The target was the phosphate ABC transporter substrate-binding protein of Nitrosomonas sp., possibly a single domain of it.

Target sequence: MLPANVAADIVVVVNAENEIDTLTKRQVIDLYMGRNAYFPDGTRTLRFDQPSDSTVRADFYHHLTQMKLPSINAYWARLIFTGRSSAPVPLSGDQEMLEVIENNKYAIGYLNKGSVNNRVKVVFELNSNEIE

Starting nanobody (VHH), numbered sequentially along the chain: QVQLQESGGGLVQAGGSLRLSCAASGSISSLPFAGWYRQAPGKQREFVAISYEGNNLYAGSVKGRFTISRDNAKNTVYLQMNSLEPEDTAVYYCNVGQFLDSYWGQGTQVTVSA

Modelled complex:
């Protein structure tokens, strides 16, 4: 019997006009940890983050990296301080994420799967019950 | 800490223009993002424009009419609003910051009459 209250999944989305259809977990990690600035086709990404203290952000980084938010925040603080990369821009939640992504071709973001609409394209899915 | 003060709002007829200013109490040249948001009565605050790493991003409803810019020498962020419509009526908020440290102004009222 499947659990009736399966935790909400998180999806990584891009603009519907973006030519990229899928990303691997490694590619998502490399973008969101500042190791790579580009989509696989060589176009530059504009990365967006959820609110700094949100459960969506905590779950996103935990499923990707096994790190908790204090460690993610410290990592980005050090990377920014050394001038090697800029952090993803924080937005106010799923609604703003969708609006930014749907209106900006090279934008990438993440949000609750239940919030997705047909004006953005899902390129990667993080399920709470999938282990890599 | 950076304190922000918006100005330049007011009443304008449809088709008109306004330029909003957001003066910062300190240097903003090292802050990676600046943005403008707005909130109309009875609605949630919404994204208008973001300046991020040399890229300017806009909400679909204002694209082509509004332009975000900065003057680092004056520690000021601007929103040039052209071809204003009654639907642009809202309180406009300035936002600047860096990772984990984001600062907001108090807002300036823009009212566009038909």
């Amino acid at each position: 019997m499947l659990p009736a209250n399966v935790a909400a999944d998180i999806v990584v989305v891009v603009n519907a006009e973006n030519e990229i259809d899928t990303l691997t977990k490694r590619q998502v990690i490399d973008l969101y940890m500042g190791r790579n600035a580009y989509f696989p086709d060589g176009t530059r990404t504009l990365r967006f983050d959820q609110p700094s203290d949100s459960t969506v952000r905590a779950d996103f980084y935990h499923h990707l990296t096994q790190m908790k938010l204090p460690s993610i925040n410290a990592y980005w603080a050090r990377l920014i301080f050394t001038g090697r990369s800029s952090a993803p821009v924080p937005l106010s939640g799923d609604q703003e994420m969708l609006e930014v992504i749907e209106n900006n071709k090279y934008a990438i973001g993440y949000l609750n799967k239940g919030s997705v609409n047909n004006r953005v394209k899902v390129v990667f899915e993080l399920n709470s019950n999938e282990i890599e | 800490q950076v304190q922000l003060q918006e100005s330049g709002g007011g009443l304008v007829q449809a088709g008109g223009s306004l330029r909003l200013s957001c003066a910062a109490s300190g240097s903003i040249s090292s802050l990676p993002f600046a943005g403008w948001y707005r909130q109309a009565p009875g609605k949630q605050r919404e994204f208008v424009a973001i300046s991020y790493e040399g890229n300017n991003l806009y909400a679909g409803s204002v694209k082509g009419r509004f332009t975000i810019s900065r003057d680092n020498a004056k520690n000021t962020v601007y929103l040039q609003m052209n071809s204003l419509e009654p639907e642009d009526t809202a309180v406009y908020y300035c936002n600047v910051g860096q990772f984990l440290d984001s600062y907001w102004g108090q807002g300036t009222q823009v009212t566009v009459s038909a």

All structures and binding outcomes described here were computed, not measured.

The first mutant, L57G, scored below the starting design, which remained the template. In the template, L57 of the binder's CDR2 lay against target residues L46, F48 and N104. Glycine has no side chain to cover this largely hydrophobic patch, and the mutant could not be placed on the target with confidence. Lost packing was a likely cause, although glycine may also have loosened the backbone.

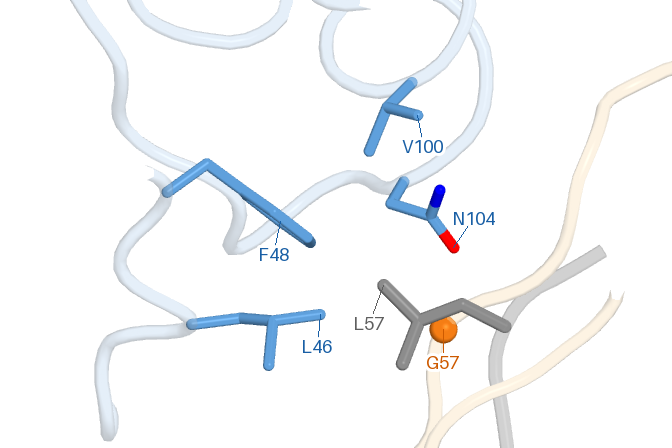
L57G beside target L46, F48, V100 and N104, with the old side chain in gray, the new one in orange and the target's residues in blue. In every panel, a dashed line is a polar contact in that particular model; the text follows the consensus of the predictions, so the two can differ.

The CDR3 change F99V was predicted to be deleterious. Binder F99 had reached across target R57, N73, W76, I80 and A87, a surface that lies mostly along one helix. Valine is also hydrophobic, but it is short and branches close to the backbone, so it probably could not span the same area. No reliable binding mode emerged, and the change was dropped.

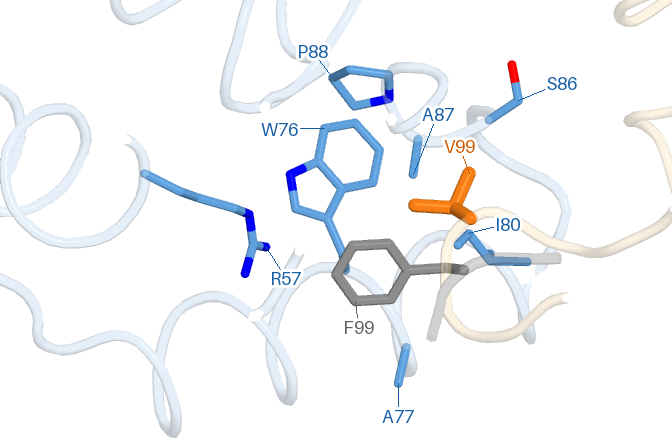
F99V laid onto the template's pose, near target R57, W76, I80 and A87.

Computed binding also went down when Y52W was combined with F99G. Y52, in CDR2, had hydrogen-bonded to the backbone of target A87 and rested on V89. Tryptophan is bulkier and carries its polar group in a different place, while glycine at position 99 removed the ring that had met the target's W76 and I80. The mutant's position on the target was uncertain, and either change could have been responsible.

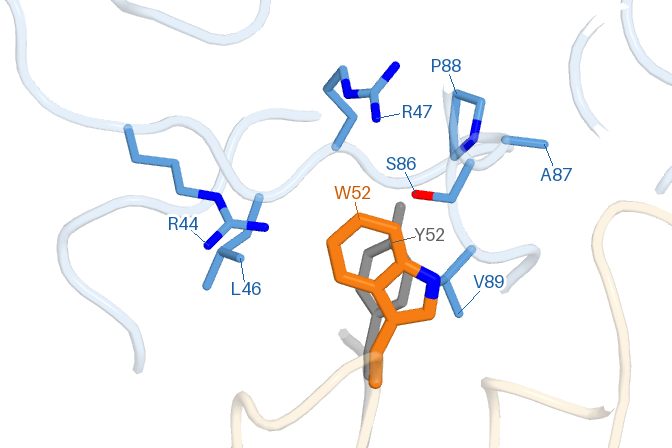
Y52W laid onto the template's pose, near target R47, S86, A87 and V89.

A more conservative pair at the same positions, Y52F with F99L, scored below the template. Phenylalanine kept a ring at position 52 but lacked the hydroxyl with which tyrosine can bond to a backbone such as that of target A87. Leucine kept position 99 hydrophobic but offered no flat aromatic face. With no dependable pose, the two effects could not be separated, but preserving hydrophobic character alone appeared insufficient.

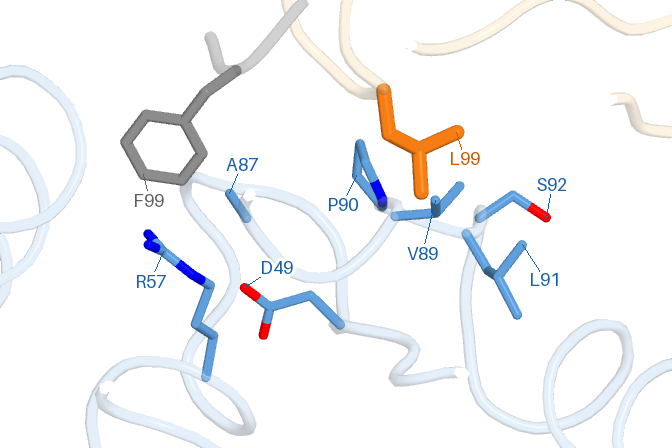
F99L laid onto the template's pose, near target R57, A87, V89 and P90.

The CDR1 double mutant F33V and A34V was predicted to be deleterious. Binder F33 had rested on target P90, a favorable pairing because aromatic rings stack well against proline, whereas A34 had made no consistent contact with the target. The mutant did not dock convincingly. Valine at position 33 may have fallen short of the proline, or the added bulk at position 34 may have disturbed the nanobody's own packing.

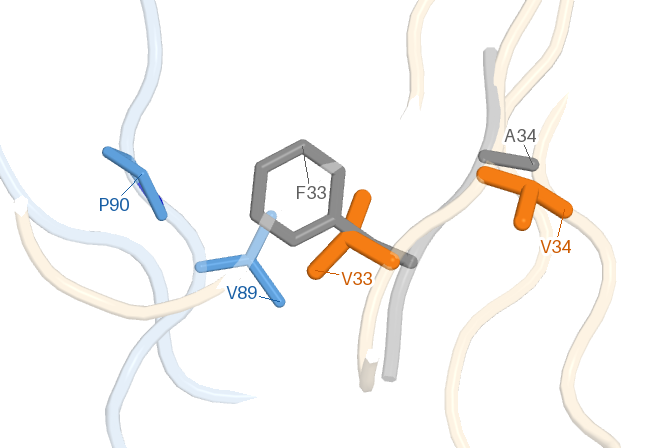
F33V and A34V, with target V89 and P90.

With L57K, computed binding went down, and the complex was again poorly defined. Lysine is long enough to reach the surface that leucine had covered, but it would bring a charge next to target L46 and F48. Together with the glycine result, this suggested that binder position 57 needed a side chain that was both substantial and nonpolar.

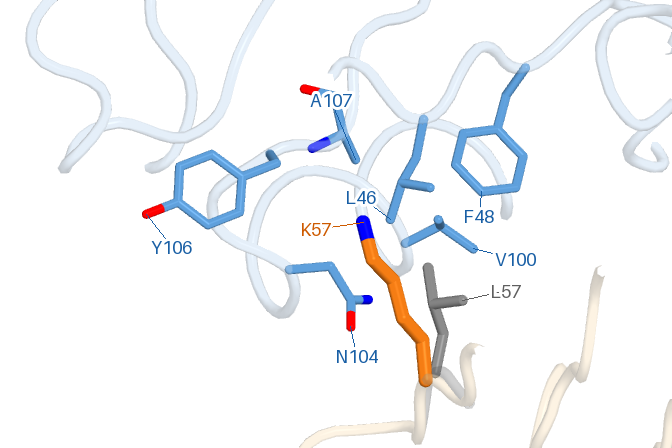
L57K laid onto the template's pose, near target L46, F48, V100 and N104.

The mutant carrying Q98N and F99P in CDR3 scored below the template. Q98 had no stable contact with the target, so shortening it removed no obvious interaction. Proline at position 99, however, gave up the broad packing of phenylalanine on the target helix and would restrict the loop's backbone. That made F99P the more plausible cause, although the changes were made together and no trustworthy pose was obtained.

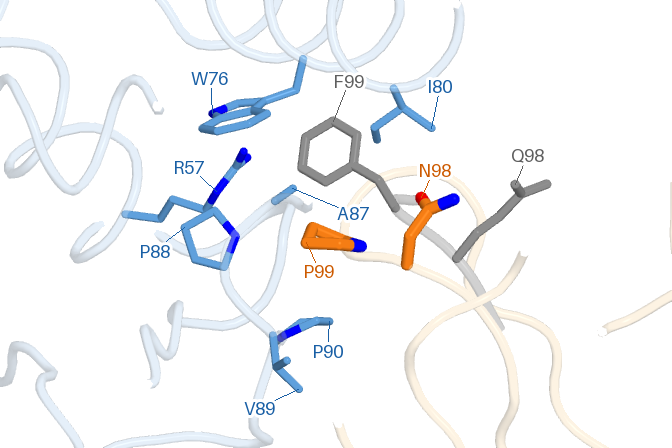
Q98N and F99P, with target W76, I80, A87 and P90.

F33L, made on its own, was predicted to be deleterious and left the binding mode unresolved. Leucine is closer in size to phenylalanine than valine is, yet it apparently did not replace the ring on target P90. Both mutants at binder position 33 were therefore consistent with a preference for an aromatic side chain against this loop.

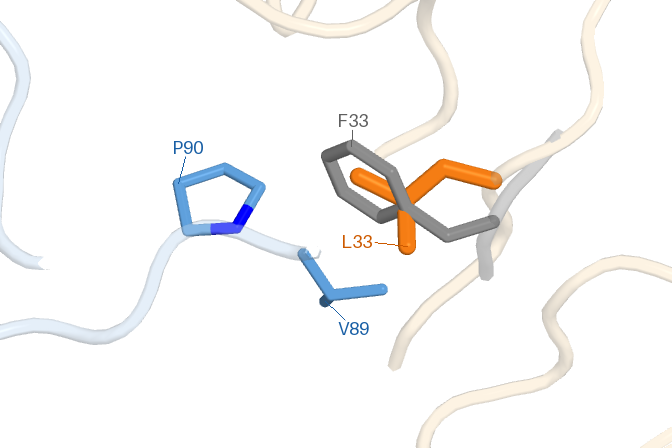
F33L, with target V89 and P90.

Y52D scored far below the template. Aspartate lacks the ring that had covered target V89, and it is probably too short to reproduce the hydrogen bond to the A87 backbone. It would also place a negative charge near backbone carbonyls and nonpolar side chains, where shedding water is costly. The mutant had no credible pose, and as a single change it gave direct evidence that binder position 52 mattered to the prediction.

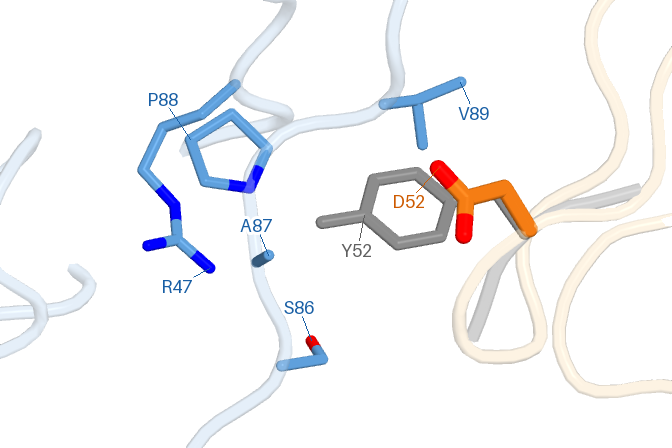
Y52D laid onto the template's pose, near target R47, S86, A87 and V89.

Computed binding went down with L100F in CDR3. Binder L100 had touched only target N73, on the same helix that F99 contacted. The larger, stiffer ring may have been hard to accommodate there, but the mutant could not be positioned reliably, and the one modest contact of leucine did not clearly explain the result.

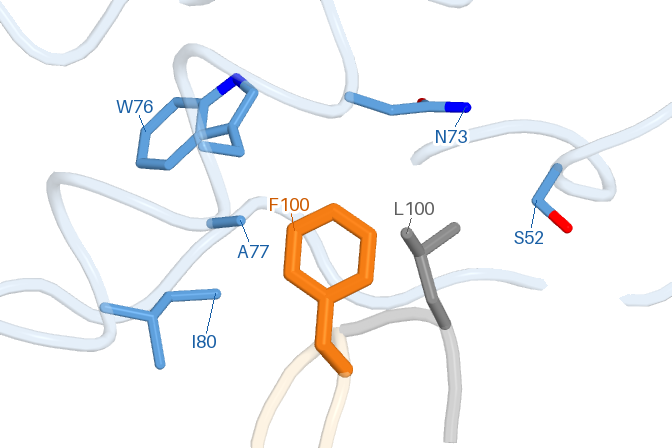
L100F, with target S52, N73, W76 and I80.

The combination of E53G and F99Y was predicted to be deleterious. In CDR2, E53 had formed a salt bridge with target R44 and had both hydrogen-bonded to and packed against S86. Glycine could supply none of these side-chain interactions. Tyrosine retained the ring at position 99 but added a hydroxyl in partly hydrophobic surroundings. The pose was indeterminate, and the loss could not be assigned to either change.

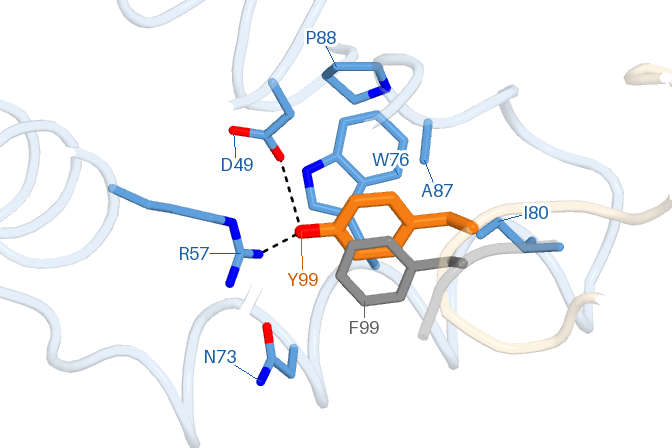
F99Y, with target R57, N73, W76, I80 and A87.

The charge reversal E53R scored below the template and yielded no well-supported complex. It replaced the acidic partner of target R44 with a positive group, in a region that also held target R47. Both replacements of binder E53 had removed the carboxylate, which suggested that this basic patch favored an acid, and arginine may have added repulsion.

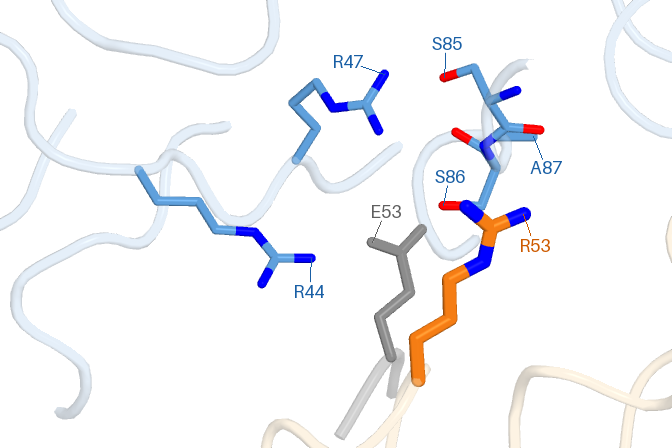
E53R laid onto the template's pose, near target R44, R47 and S86.

G97S, in CDR3, was predicted to be beneficial, and this mutant became the new template. Neither glycine nor serine made a lasting contact with the target. Elsewhere, binder F33 lost its packing on target P90 and binder F99 lost its packing on target R57, so the contacts did not account for the gain. Serine allows fewer backbone conformations than glycine and may have steadied the base of the loop.

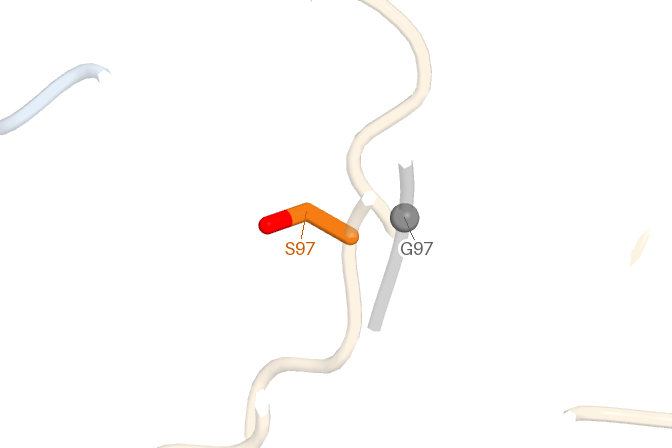
G97S, with no target residue close enough to be drawn.

When Q98N and S102R were added to this template, computed binding went up sharply, and both changes were carried forward. Q98, which after G97S lay against target I80, gave way to an asparagine that only grazed V89 and P90. S102 had made no persistent contact, whereas R102 lay along target P90 and L91 and hydrogen-bonded to S92. Arginine suits such a loop because its long stem can pack on nonpolar residues while its tip donates hydrogen bonds.

The neighboring interface shifted as well. Binder F33 gained packing on target L91, and binder Y52 exchanged its hydrogen bond to the A87 backbone for bonds to the backbones of R47 and V89. The new arginine contacts offered the most direct explanation, but neither change was tested alone, so the gain belonged to the pair.

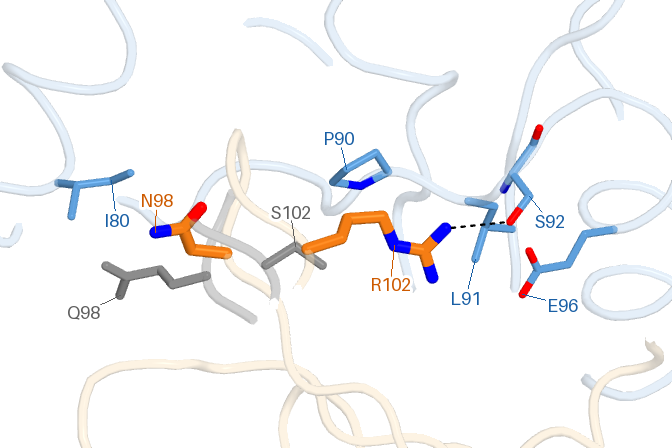
S102R and Q98N, with target I80, P90, L91, S92 and E96.

Y52K together with R102D scored far below the updated template and was not kept. Y52 had been bonded to the backbones of target R47 and V89 and had packed on F48 and V89, a combination that a flexible, charged lysine was unlikely to reproduce. Aspartate at position 102 lacked the reach of arginine along target P90, L91 and S92, and it brought a negative charge toward target E96. No convincing pose remained, and either change or both could have caused the drop.

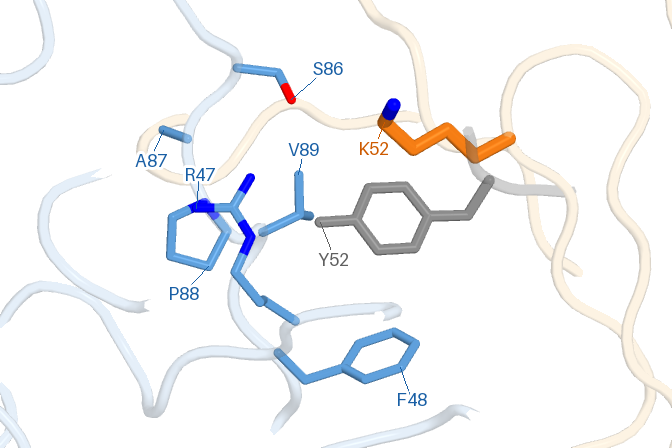
Y52K laid onto the template's pose, near target R47, F48, A87 and V89.

The best design overall carried G97S, Q98N and S102R, all in CDR3. Its predicted binding was far above that of the starting nanobody, and its interface was modelled with moderate confidence.

Final sequence: QVQLQESGGGLVQAGGSLRLSCAASGSISSLPFAGWYRQAPGKQREFVAISYEGNNLYAGSVKGRFTISRDNAKNTVYLQMNSLEPEDTAVYYCNVSNFLDRYWGQGTQVTVSA

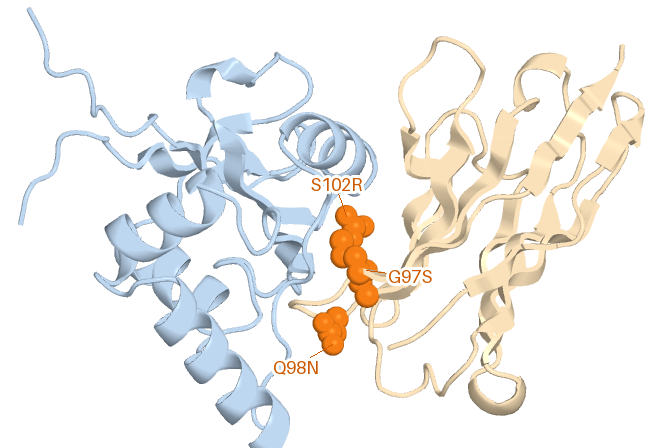
The whole final complex, with the target in pale blue, the binder in pale orange and the side chains that differ from the start as orange spheres.

Overall, the predictions favored a binder that gripped the target's S86 to S92 loop and the strand and helices beside it. Tyrosine was preferred at binder position 52, where it could both bond to the target backbone and pack on F48 and V89. Phenylalanine was favored at position 33, finally against target V89 and L91, and at position 99, against N73, W76, A77, I80 and A87. Position 53 favored an acid, which in the final model paired with target R47 and hydrogen-bonded to S86. Leucine was preferred at position 57, by target N104, and at position 100, by N73. Within CDR3, the predictions favored serine at 97 and the combination of asparagine at 98 with arginine at 102, the latter reaching target P90, L91 and S92. Binder framework residues Y37 and F47 met the target helix bearing E96, E99 and V100, but were never varied.

The predictions argued against exchanging the rings at binder positions 33 and 99 for smaller aliphatic side chains, placing a charge at 52 or 57, stripping the side chain from 57, reversing the charge at 53 or enlarging 100. The large computed gain came where the existing aromatic contacts were kept in place and the binder reached farther along the target loop.